The target is a pyridoxamine 5'-phosphate oxidase N-terminal domain-containing protein from a Chloroflexota bacterium.

Target sequence: MIKLTPEIQKYVNNALSDGFPMILCSVDEDNKPSLTYYGSTQVHRNDELAIWVRNPNSGTLNRIANNQNVALLYRNIPEHLGWQFHGRAIIVTDPEVALNIYNNSPKLERDRDPEMLGKALIIELDSVTGRNVEMKR

Starting nanobody, numbered sequentially along the chain: QVQLVESGGGLVQAGGSLRLSCAASGSISDIRHMGWYRQAPGKQRDFLAVITKRGRALYADSVKGRFTISRDNAKNTAYLQMNSLKVEDTAVYYCAAIGPDGRKFNYWGQGTQVTVSS

In silico complex, binder last:
Amino acid sequence: MIKLTPEIQKYVNNALSDGFPMILCSVDEDNKPSLTYYGSTQVHRNDELAIWVRNPNSGTLNRIANNQNVALLYRNIPEHLGWQFHGRAIIVTDPEVALNIYNNSPKLERDRDPEMLGKALIIELDSVTGRNVEMKR
Amino acid sequence: QVQLVESGGGLVQAGGSLRLSCAASGSISDIRHMGWYRQAPGKQRDFLAVITKRGRALYADSVKGRFTISRDNAKNTAYLQMNSLKVEDTAVYYCAAIGPDGRKFNYWGQGTQVTVSS
Repeated sequence: MIKLTPEIQKYVNNALSDGFPMILCSVDEDNKPSLTYYGSTQVHRNDELAIWVRNPNSGTLNRIANNQNVALLYRNIPEHLGWQFHGRAIIVTDPEVALNIYNNSPKLERDRDPEMLGKALIIELDSVTGRNVEMKR
Repeated sequence: QVQLVESGGGLVQAGGSLRLSCAASGSISDIRHMGWYRQAPGKQRDFLAVITKRGRALYADSVKGRFTISRDNAKNTAYLQMNSLKVEDTAVYYCAAIGPDGRKFNYWGQGTQVTVSS
């Protein structure tokens, strides 16, 4: 069962403002991984993360359309925190859900996409691992 | 502080049209998006549409093609043109706005009643 703790939710939701933007790994159809920083990474539900992808032509969106499997990494060396998240990414089509993810994104991210040209992702989590943390769906 | 005032509600026959207006006043330079929601008796407030400062609009599927959001930045006013109205569109319609620092719609109007009769 995946249930993000209040501690994980706090650090994920503040990752950009704390100076530790999270990294997303996505995989293309030739099994080549790509790593991208997403400062908008946020908690969506107790078992879901979300991202506002500012560039609607992002390679991340193209990769996810063919292979939903993703990983995310959180690392905060001063606090001795680290978590790896695995899940399946879904491009959001519901306009209200997408608007809410945009609005919950950090101001710095929203200022870089003031016209909401991007797209929202939801990541349905399958595992969370880290120091003294192990959760599986 | 931003104040929003809706107008243009009323009684209309099914198949008819109404145009709602939402005039913004106060610290209006703080407004980025303006939107419309509605709430029928006993139901949760439903998202209808949102419009950005430069006019990009997004719509709920239930109203796409029938409703059009627009805005006139010179008048600080958002509009909702509602066509092909149905009895199920009967609700109180709310204007909403959000500024650059808000993580949700912070400013809400008092609402205007729209009643669609068969």

All structures and binding changes here are computer predictions, not lab measurements.

## Variant 1: CDR3

With P100->A and F105->L in the nanobody, predicted affinity is lower. P100 makes a backbone hydrogen bond to target R110, whereas alanine only grazes target K107 and D111. F105 rests against target L99, and the smaller leucine finds no stable contact. Either loss could be responsible, and the starting sequence remains the template.

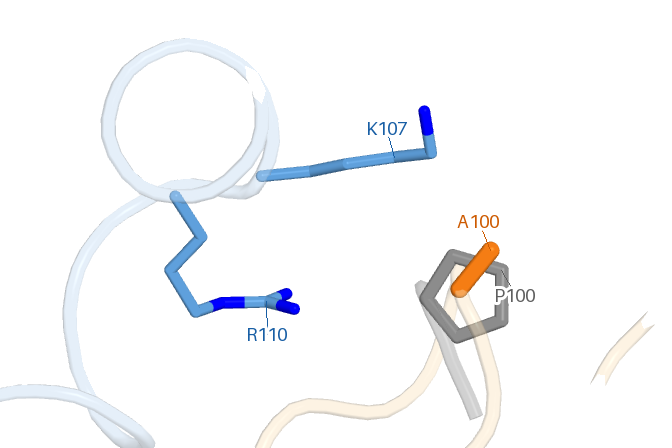
P100->A near target K107 and R110, with the old side chain gray, the new one orange and target residues blue. The close-ups each come from a single predicted structure, whose polar contacts are dashed; only those that persist from model to model count as bonds in the text.

## Variant 2: All three CDRs

R32->Y, T52->R, G102->S and R103->N are predicted to weaken binding greatly. In the template, R32 forms a salt bridge with target D111, T52 hydrogen-bonds to target E115, G102 bonds through its backbone to target R110, and R103 bonds to the backbone of target N104. The variant cannot be placed reliably, so its contacts are unknown, but removing two long, charged hydrogen-bond donors is a plausible cost.

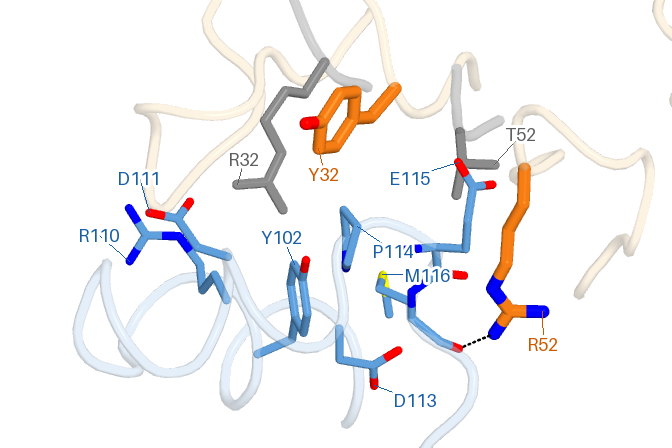
T52->R and R32->Y with target R110, D111, E115 and M116.

## Variant 3: CDR1 and CDR3

Combining R32->H, D101->P, G102->F and R103->H is predicted to be strongly deleterious. No dependable binding mode emerges. Histidine is shorter than arginine and mostly uncharged, so it may not reach the same partners. Proline and phenylalanine could also reshape the turn where D101 lies against target K107.

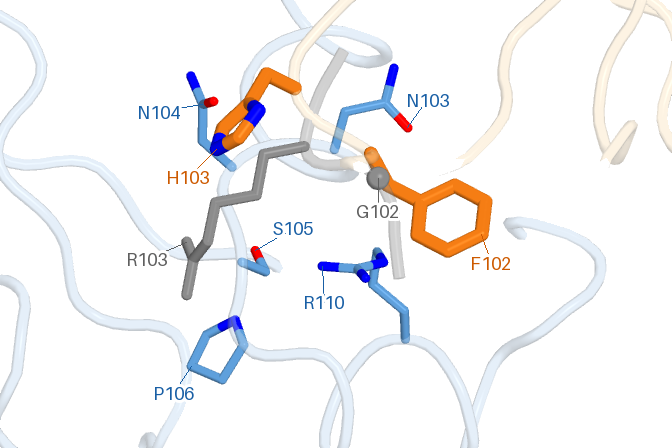
R103->H and G102->F beside target N103, N104 and R110.

## Variant 4: CDR1 and CDR3

Predicted affinity is far lower with R32->Y, H33->F, G102->Y and R103->S. H33 touches target M116 in the template, but the variant's position is too uncertain to show what phenylalanine does there. The set also replaces the residues that bond to target D111, R110 and N104, so no single change can be blamed.

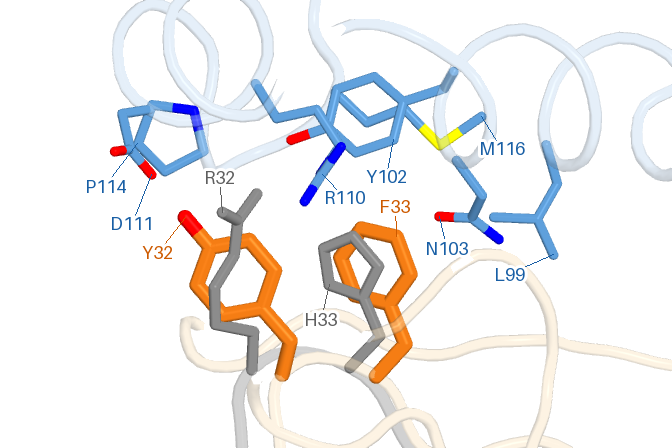
H33->F and R32->Y among target L99, Y102, D111 and M116.

## Variant 5: CDR2

V50->I, T52->V, R54->F and L58->W are predicted to weaken binding sharply. In the template, V50 meets target L99, T52 and R54 both engage target E115, and L58 skims target P95 and M116. The variant has no trustworthy placement. Valine lacks threonine's hydroxyl, and a larger, greasier CDR2 probably suits an exposed glutamate poorly.

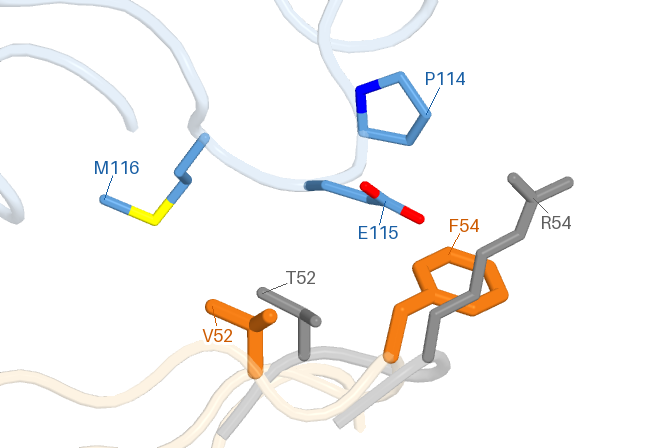
T52->V and R54->F next to target P114, E115 and M116.

## Variant 6: CDR2 and CDR3

The set R56->I, G99->W, D101->Y and R103->T gives much lower predicted affinity. The template's R56 hydrogen-bonds to the backbone of target E115 and M116 and leans on L117, and an isoleucine side chain cannot make such bonds. G99 has no steady partner, but tryptophan there might distort CDR3. With the complex unresolved, these explanations are tentative.

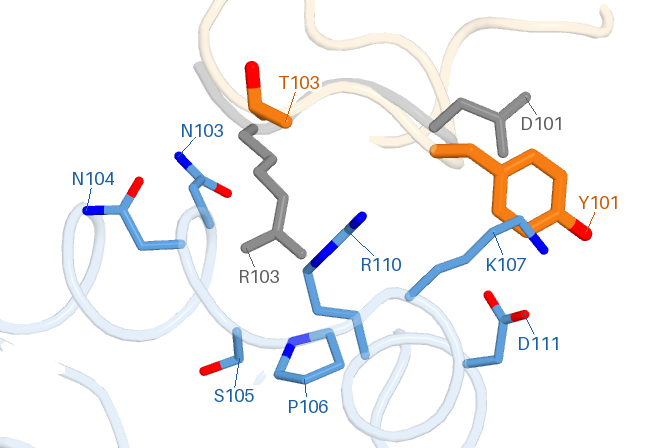
R103->T and D101->Y near target N104 and K107, with the variant laid onto the template's pose.

## Variant 7: CDR2 and CDR3

A large drop in predicted affinity follows K53->R, R56->L, P100->Q and G102->H. The model again settles on no clear arrangement. K53 only brushes target E115, so the likelier costs are losing R56's hydrogen bonds and altering both CDR3 residues whose backbones hold target R110.

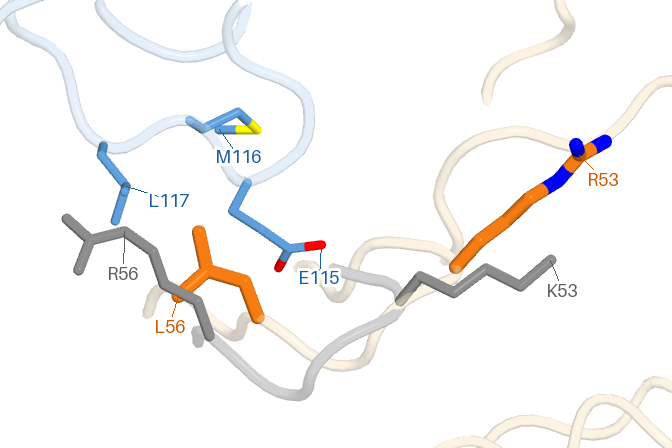
R56->L and K53->R alongside target E115, M116 and L117.

## Variant 8: All three CDRs

H33->F, K53->R, P100->D and R103->K are predicted to strengthen binding. Where histidine touches only target M116, F33 nestles against L99, Y102 and M116, a hydrophobic patch well suited to a nonpolar ring. Binder L58 also settles against M116.

D100 keeps the backbone bond to target R110, K103 keeps the bond to target N104, and R53 stays peripheral. Binder G102 loses its bond to R110. The extra packing is the likeliest source of the gain, although H33->F is not isolated and also appears in variant 4. All four changes enter the template.

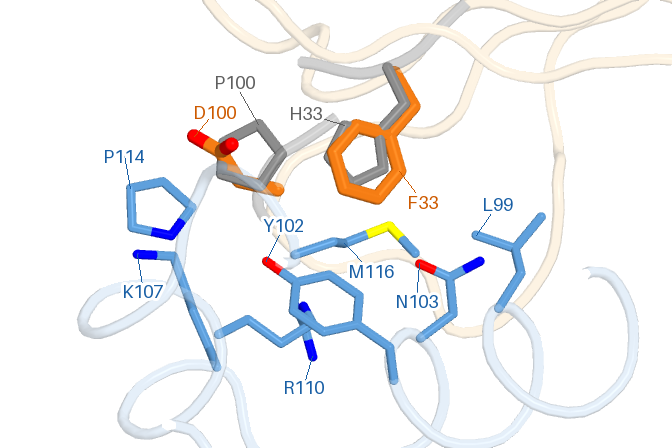
H33->F and P100->D with target L99, Y102, R110 and M116.

## Variant 9: CDR2 and CDR3

Together, T52->I and G102->Q are predicted to be highly deleterious. I52 touches target E115 and M116 but cannot supply threonine's hydrogen bond, and Q102 loses glycine's light contact with target N103 and R110. Binder F33 lets go of M116, R54 loses its backbone bond to E115, and I98 leaves N103. A new hydrogen bond from framework Y37 to target E96 apparently does not compensate.

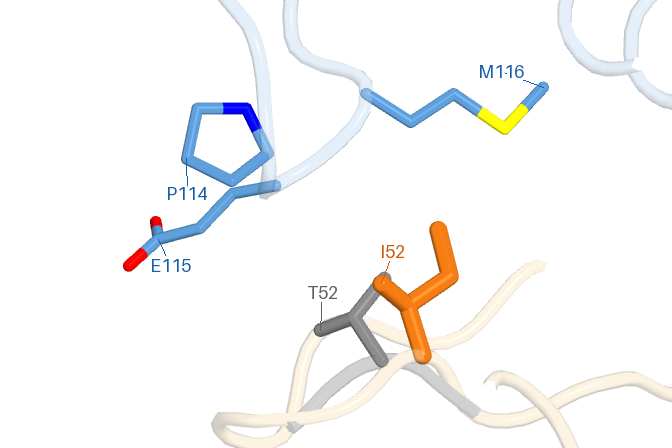
T52->I beside target P114, E115 and M116.

## Variant 10: CDR2 and CDR3

Predicted affinity is higher with R54->K and G102->A. K54 lies against target E115 and bonds to it through the backbone, just as arginine does. A102, like glycine, only grazes target N103 and R110. The contacts do not explain the gain, though alanine may stiffen the loop while adding little bulk. Both changes are carried forward.

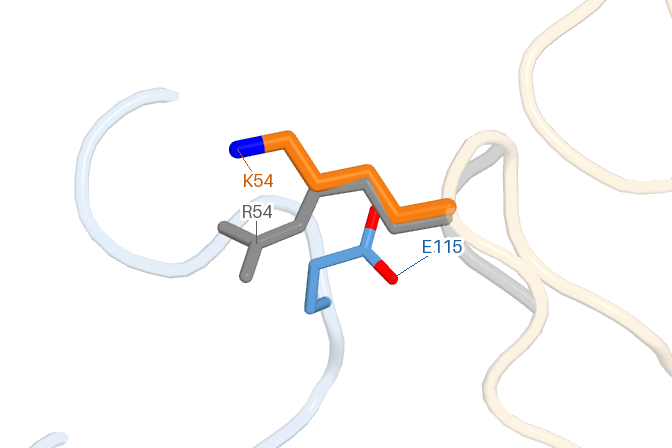
R54->K next to target E115.

## Variant 11: CDR1 and CDR2

R32->K, V50->T, K54->R and R56->T are predicted to weaken binding substantially. In the current template, R32 hydrogen-bonds to target N103 and lies against target R110 despite their like charges. Lysine keeps only the unfavorable closeness of the charges, suggesting that arginine's flat guanidinium group matters.

T56 bonds to target E115 but gives up arginine's hold on the E115 and M116 backbone and on L117. T50 still meets target L99, while R54 loses the backbone bond to E115 and binder K103 leaves target N104.

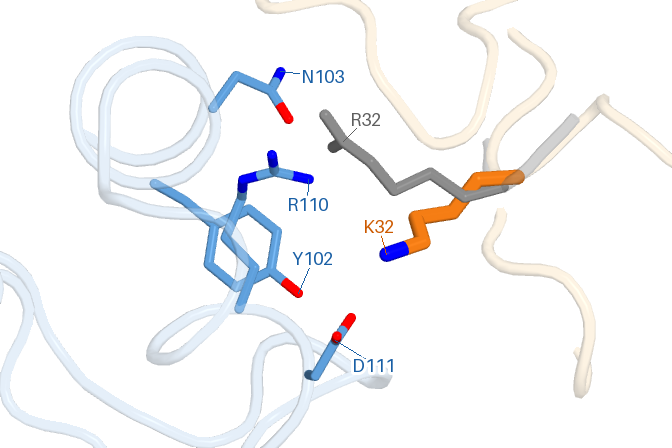
R32->K near target Y102, N103, R110 and D111.

## Variant 12: All three CDRs

With R32->D, V50->L, D101->Q and K103->L, predicted affinity falls steeply. Aspartate might seem a good partner for target R110, but it is much shorter than R32 and cannot donate its hydrogen bond to target N103. Q101 removes a negative charge beside target K107, and L103 removes the amine that bonds to target N104. No reliable complex is available to separate these possibilities.

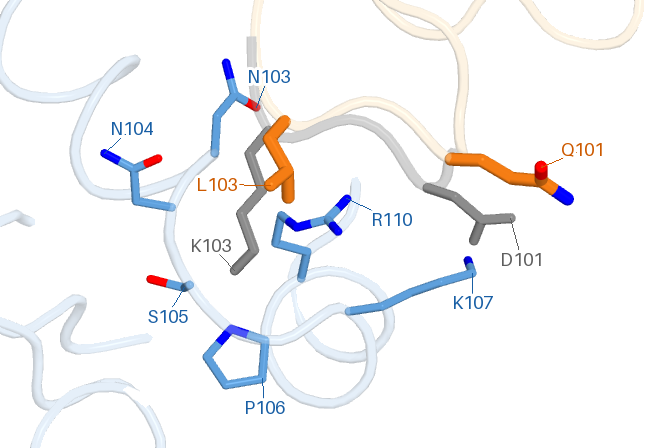
K103->L and D101->Q by target N104, K107 and R110.

## Variant 13: CDR2 and CDR3

V50->I, T52->G, K103->Q and F105->Y are predicted to be very deleterious. I50 still touches target L99, but G52 has no hydroxyl for target E115, Q103 drops away from target N104, and Y105 comes off L99. Binder F33 and F47 also leave L99, and R56 loses its bond to the E115 backbone. F33 gains contact with E115, probably a poor trade for covering a leucine.

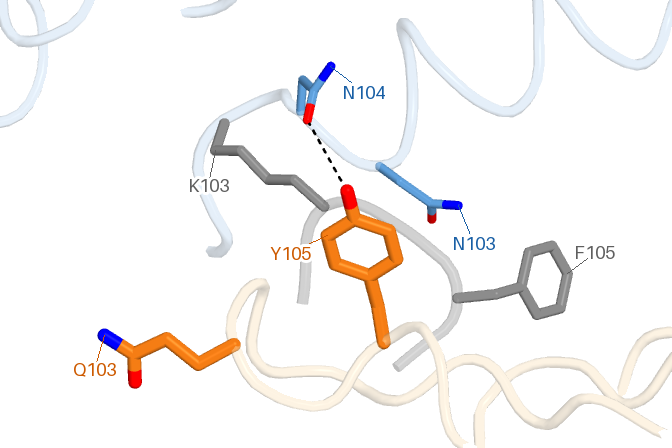
K103->Q and F105->Y near target N103 and N104, with the old binder laid onto the new pose.

## Variant 14: CDR2 and CDR3

Predicted affinity is much lower for R53->L, K54->W, L58->P and K103->H. Locally, little seems lost: L53 gains a backbone bond to target E115, W54 keeps one, P58 still touches target M116, and H103 bonds to the backbone of target N103 instead of N104.

The cost may lie elsewhere. Binder R32 loses its packing against R110, F47 shifts from L99 to P95, and R56 loses its E115 bond. Binder D100 gains a salt bridge with target K107 but also approaches the like-charged D111.

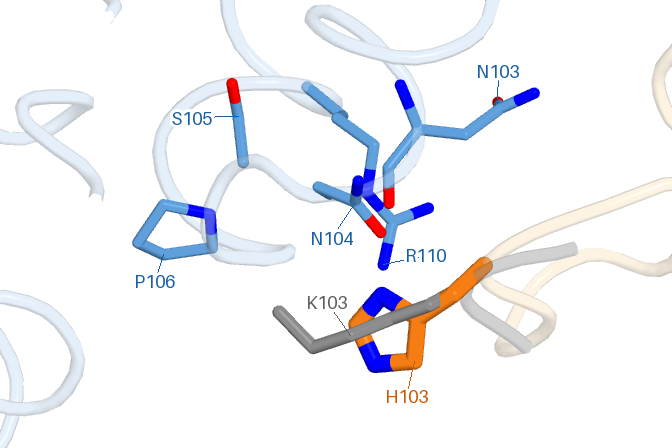
K103->H beside target N103, N104 and R110.

## Variant 15: All three CDRs

F33->Y, R53->A, Y59->R and I98->K are predicted to reduce affinity heavily. Y33 adds hydrogen bonds to target Y102 and the P114 backbone but no longer covers target L99, and binder F105 loses L99 too. K98 still touches target N103, yet brings a positive charge near target R110, from which binder R32 withdraws. A53 and R59 remain marginal.

Binder D101 gains a salt bridge with target K107, while D100 nears target D111. Lost hydrophobic contact and charge repulsion seem to outweigh the new bonds.

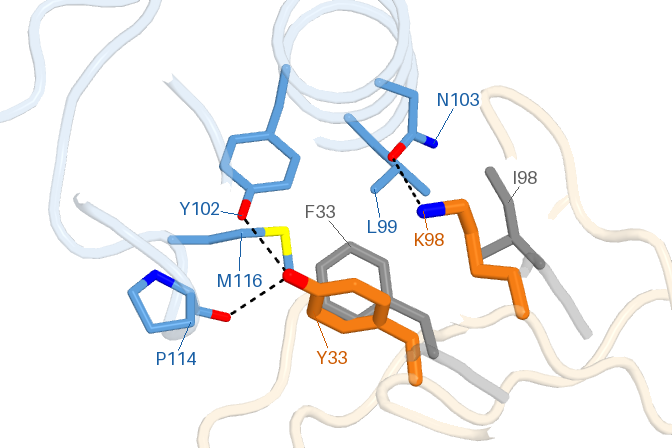
F33->Y and I98->K among target L99, Y102, N103, P114 and M116.

## Variant 16: CDR2 and CDR3

The changes T52->A, Y59->K, D100->N and K103->V are predicted to weaken binding greatly. A52 touches target E115 without bonding to it, N100 loses the backbone bond to target R110, and V103 cannot bond to target N104. K59, like tyrosine, merely skims target P95. Binder F33 and F47 also slip off L99, and R32 off R110, suggesting a general loosening.

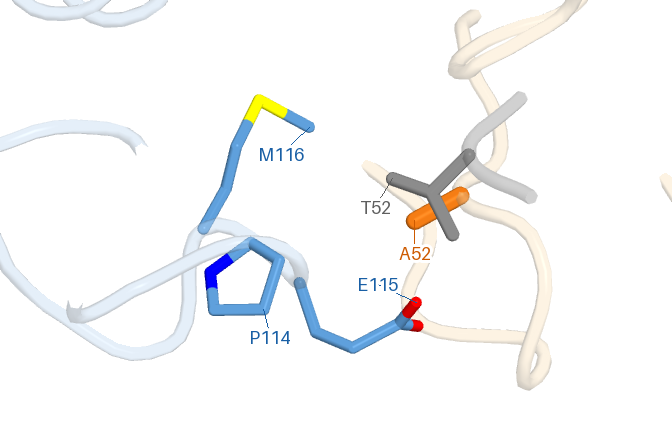
T52->A near target P114, E115 and M116.

## Variant 17: CDR1 and CDR2

I28->T and L58->I are predicted to be neutral. Neither residue at binder position 28 has a steady target contact, and I58 rests on target M116 as leucine does, so either aliphatic shape seems to serve. The template is unchanged.

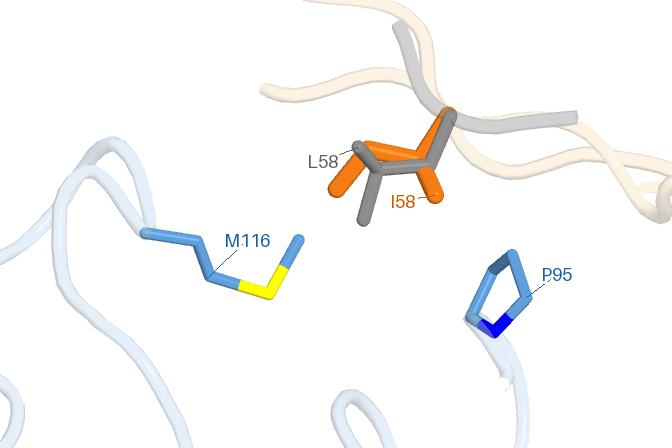
L58->I with target P95 and M116.

## Variant 18: CDR1 and CDR3

I28->T, M34->Y, G99->T and F105->W are predicted to be beneficial. Only position 105 touches the target consistently, and tryptophan keeps phenylalanine's contact with L99 while offering a broader ring. Binder F47 moves from L99 to P95, and K103 trades its bond to the N104 backbone for contact with target N103.

Better coverage of L99 is plausible, but Y34 and T99 could also help by shaping the loops. All four changes are kept.

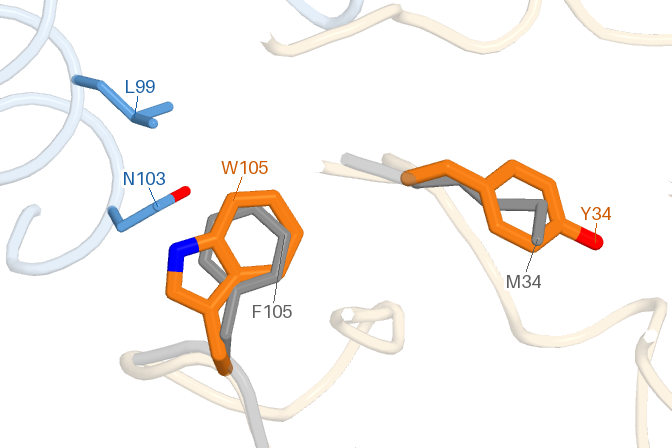
F105->W and M34->Y with target L99 and N103.

## What the predictions favor

Variant 18 is the best design overall, with a confidently modelled interface and much higher predicted affinity than the starting nanobody.

Final sequence: QVQLVESGGGLVQAGGSLRLSCAASGSTSDIRFYGWYRQAPGKQRDFLAVITRKGRALYADSVKGRFTISRDNAKNTAYLQMNSLKVEDTAVYYCAAITDDAKKWNYWGQGTQVTVSS

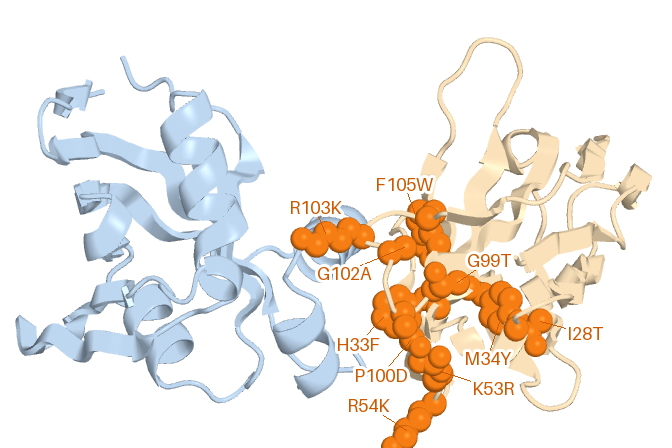
The final complex, with the target pale blue, the binder pale orange and side chains that differ from the start as orange spheres.

The predictions favor nonpolar cover over target L99, Y102 and M116. Binder F33 spans all three, V50 and W105 add to L99, and framework F47 rests on target P95 and E96. Phenylalanine suits position 33, and phenylalanine or tryptophan suits 105. Variants with tyrosine at either position, or leucine at 105, lose that residue's L99 contact.

The target's E115 to L117 loop favors hydrogen-bond donors: a small hydroxyl at binder T52, the backbone at K54, and a long arginine at R56. Along target N103 to R110, the preferred arrangement has binder R32 bonding to N103, I98 resting on N103, the D100 backbone holding R110, D101 beside K107, and a long basic residue at 103 lying against N103 and N104.

The models argue against replacing binder R32, T52 or R56, exceeding alanine's size at binder 102, or adding positive charge at 98 near target R110. Every variant carries several changes, so these preferences are inferences, but extra polar bonds repeatedly fail to raise predicted affinity when the existing packing loosens.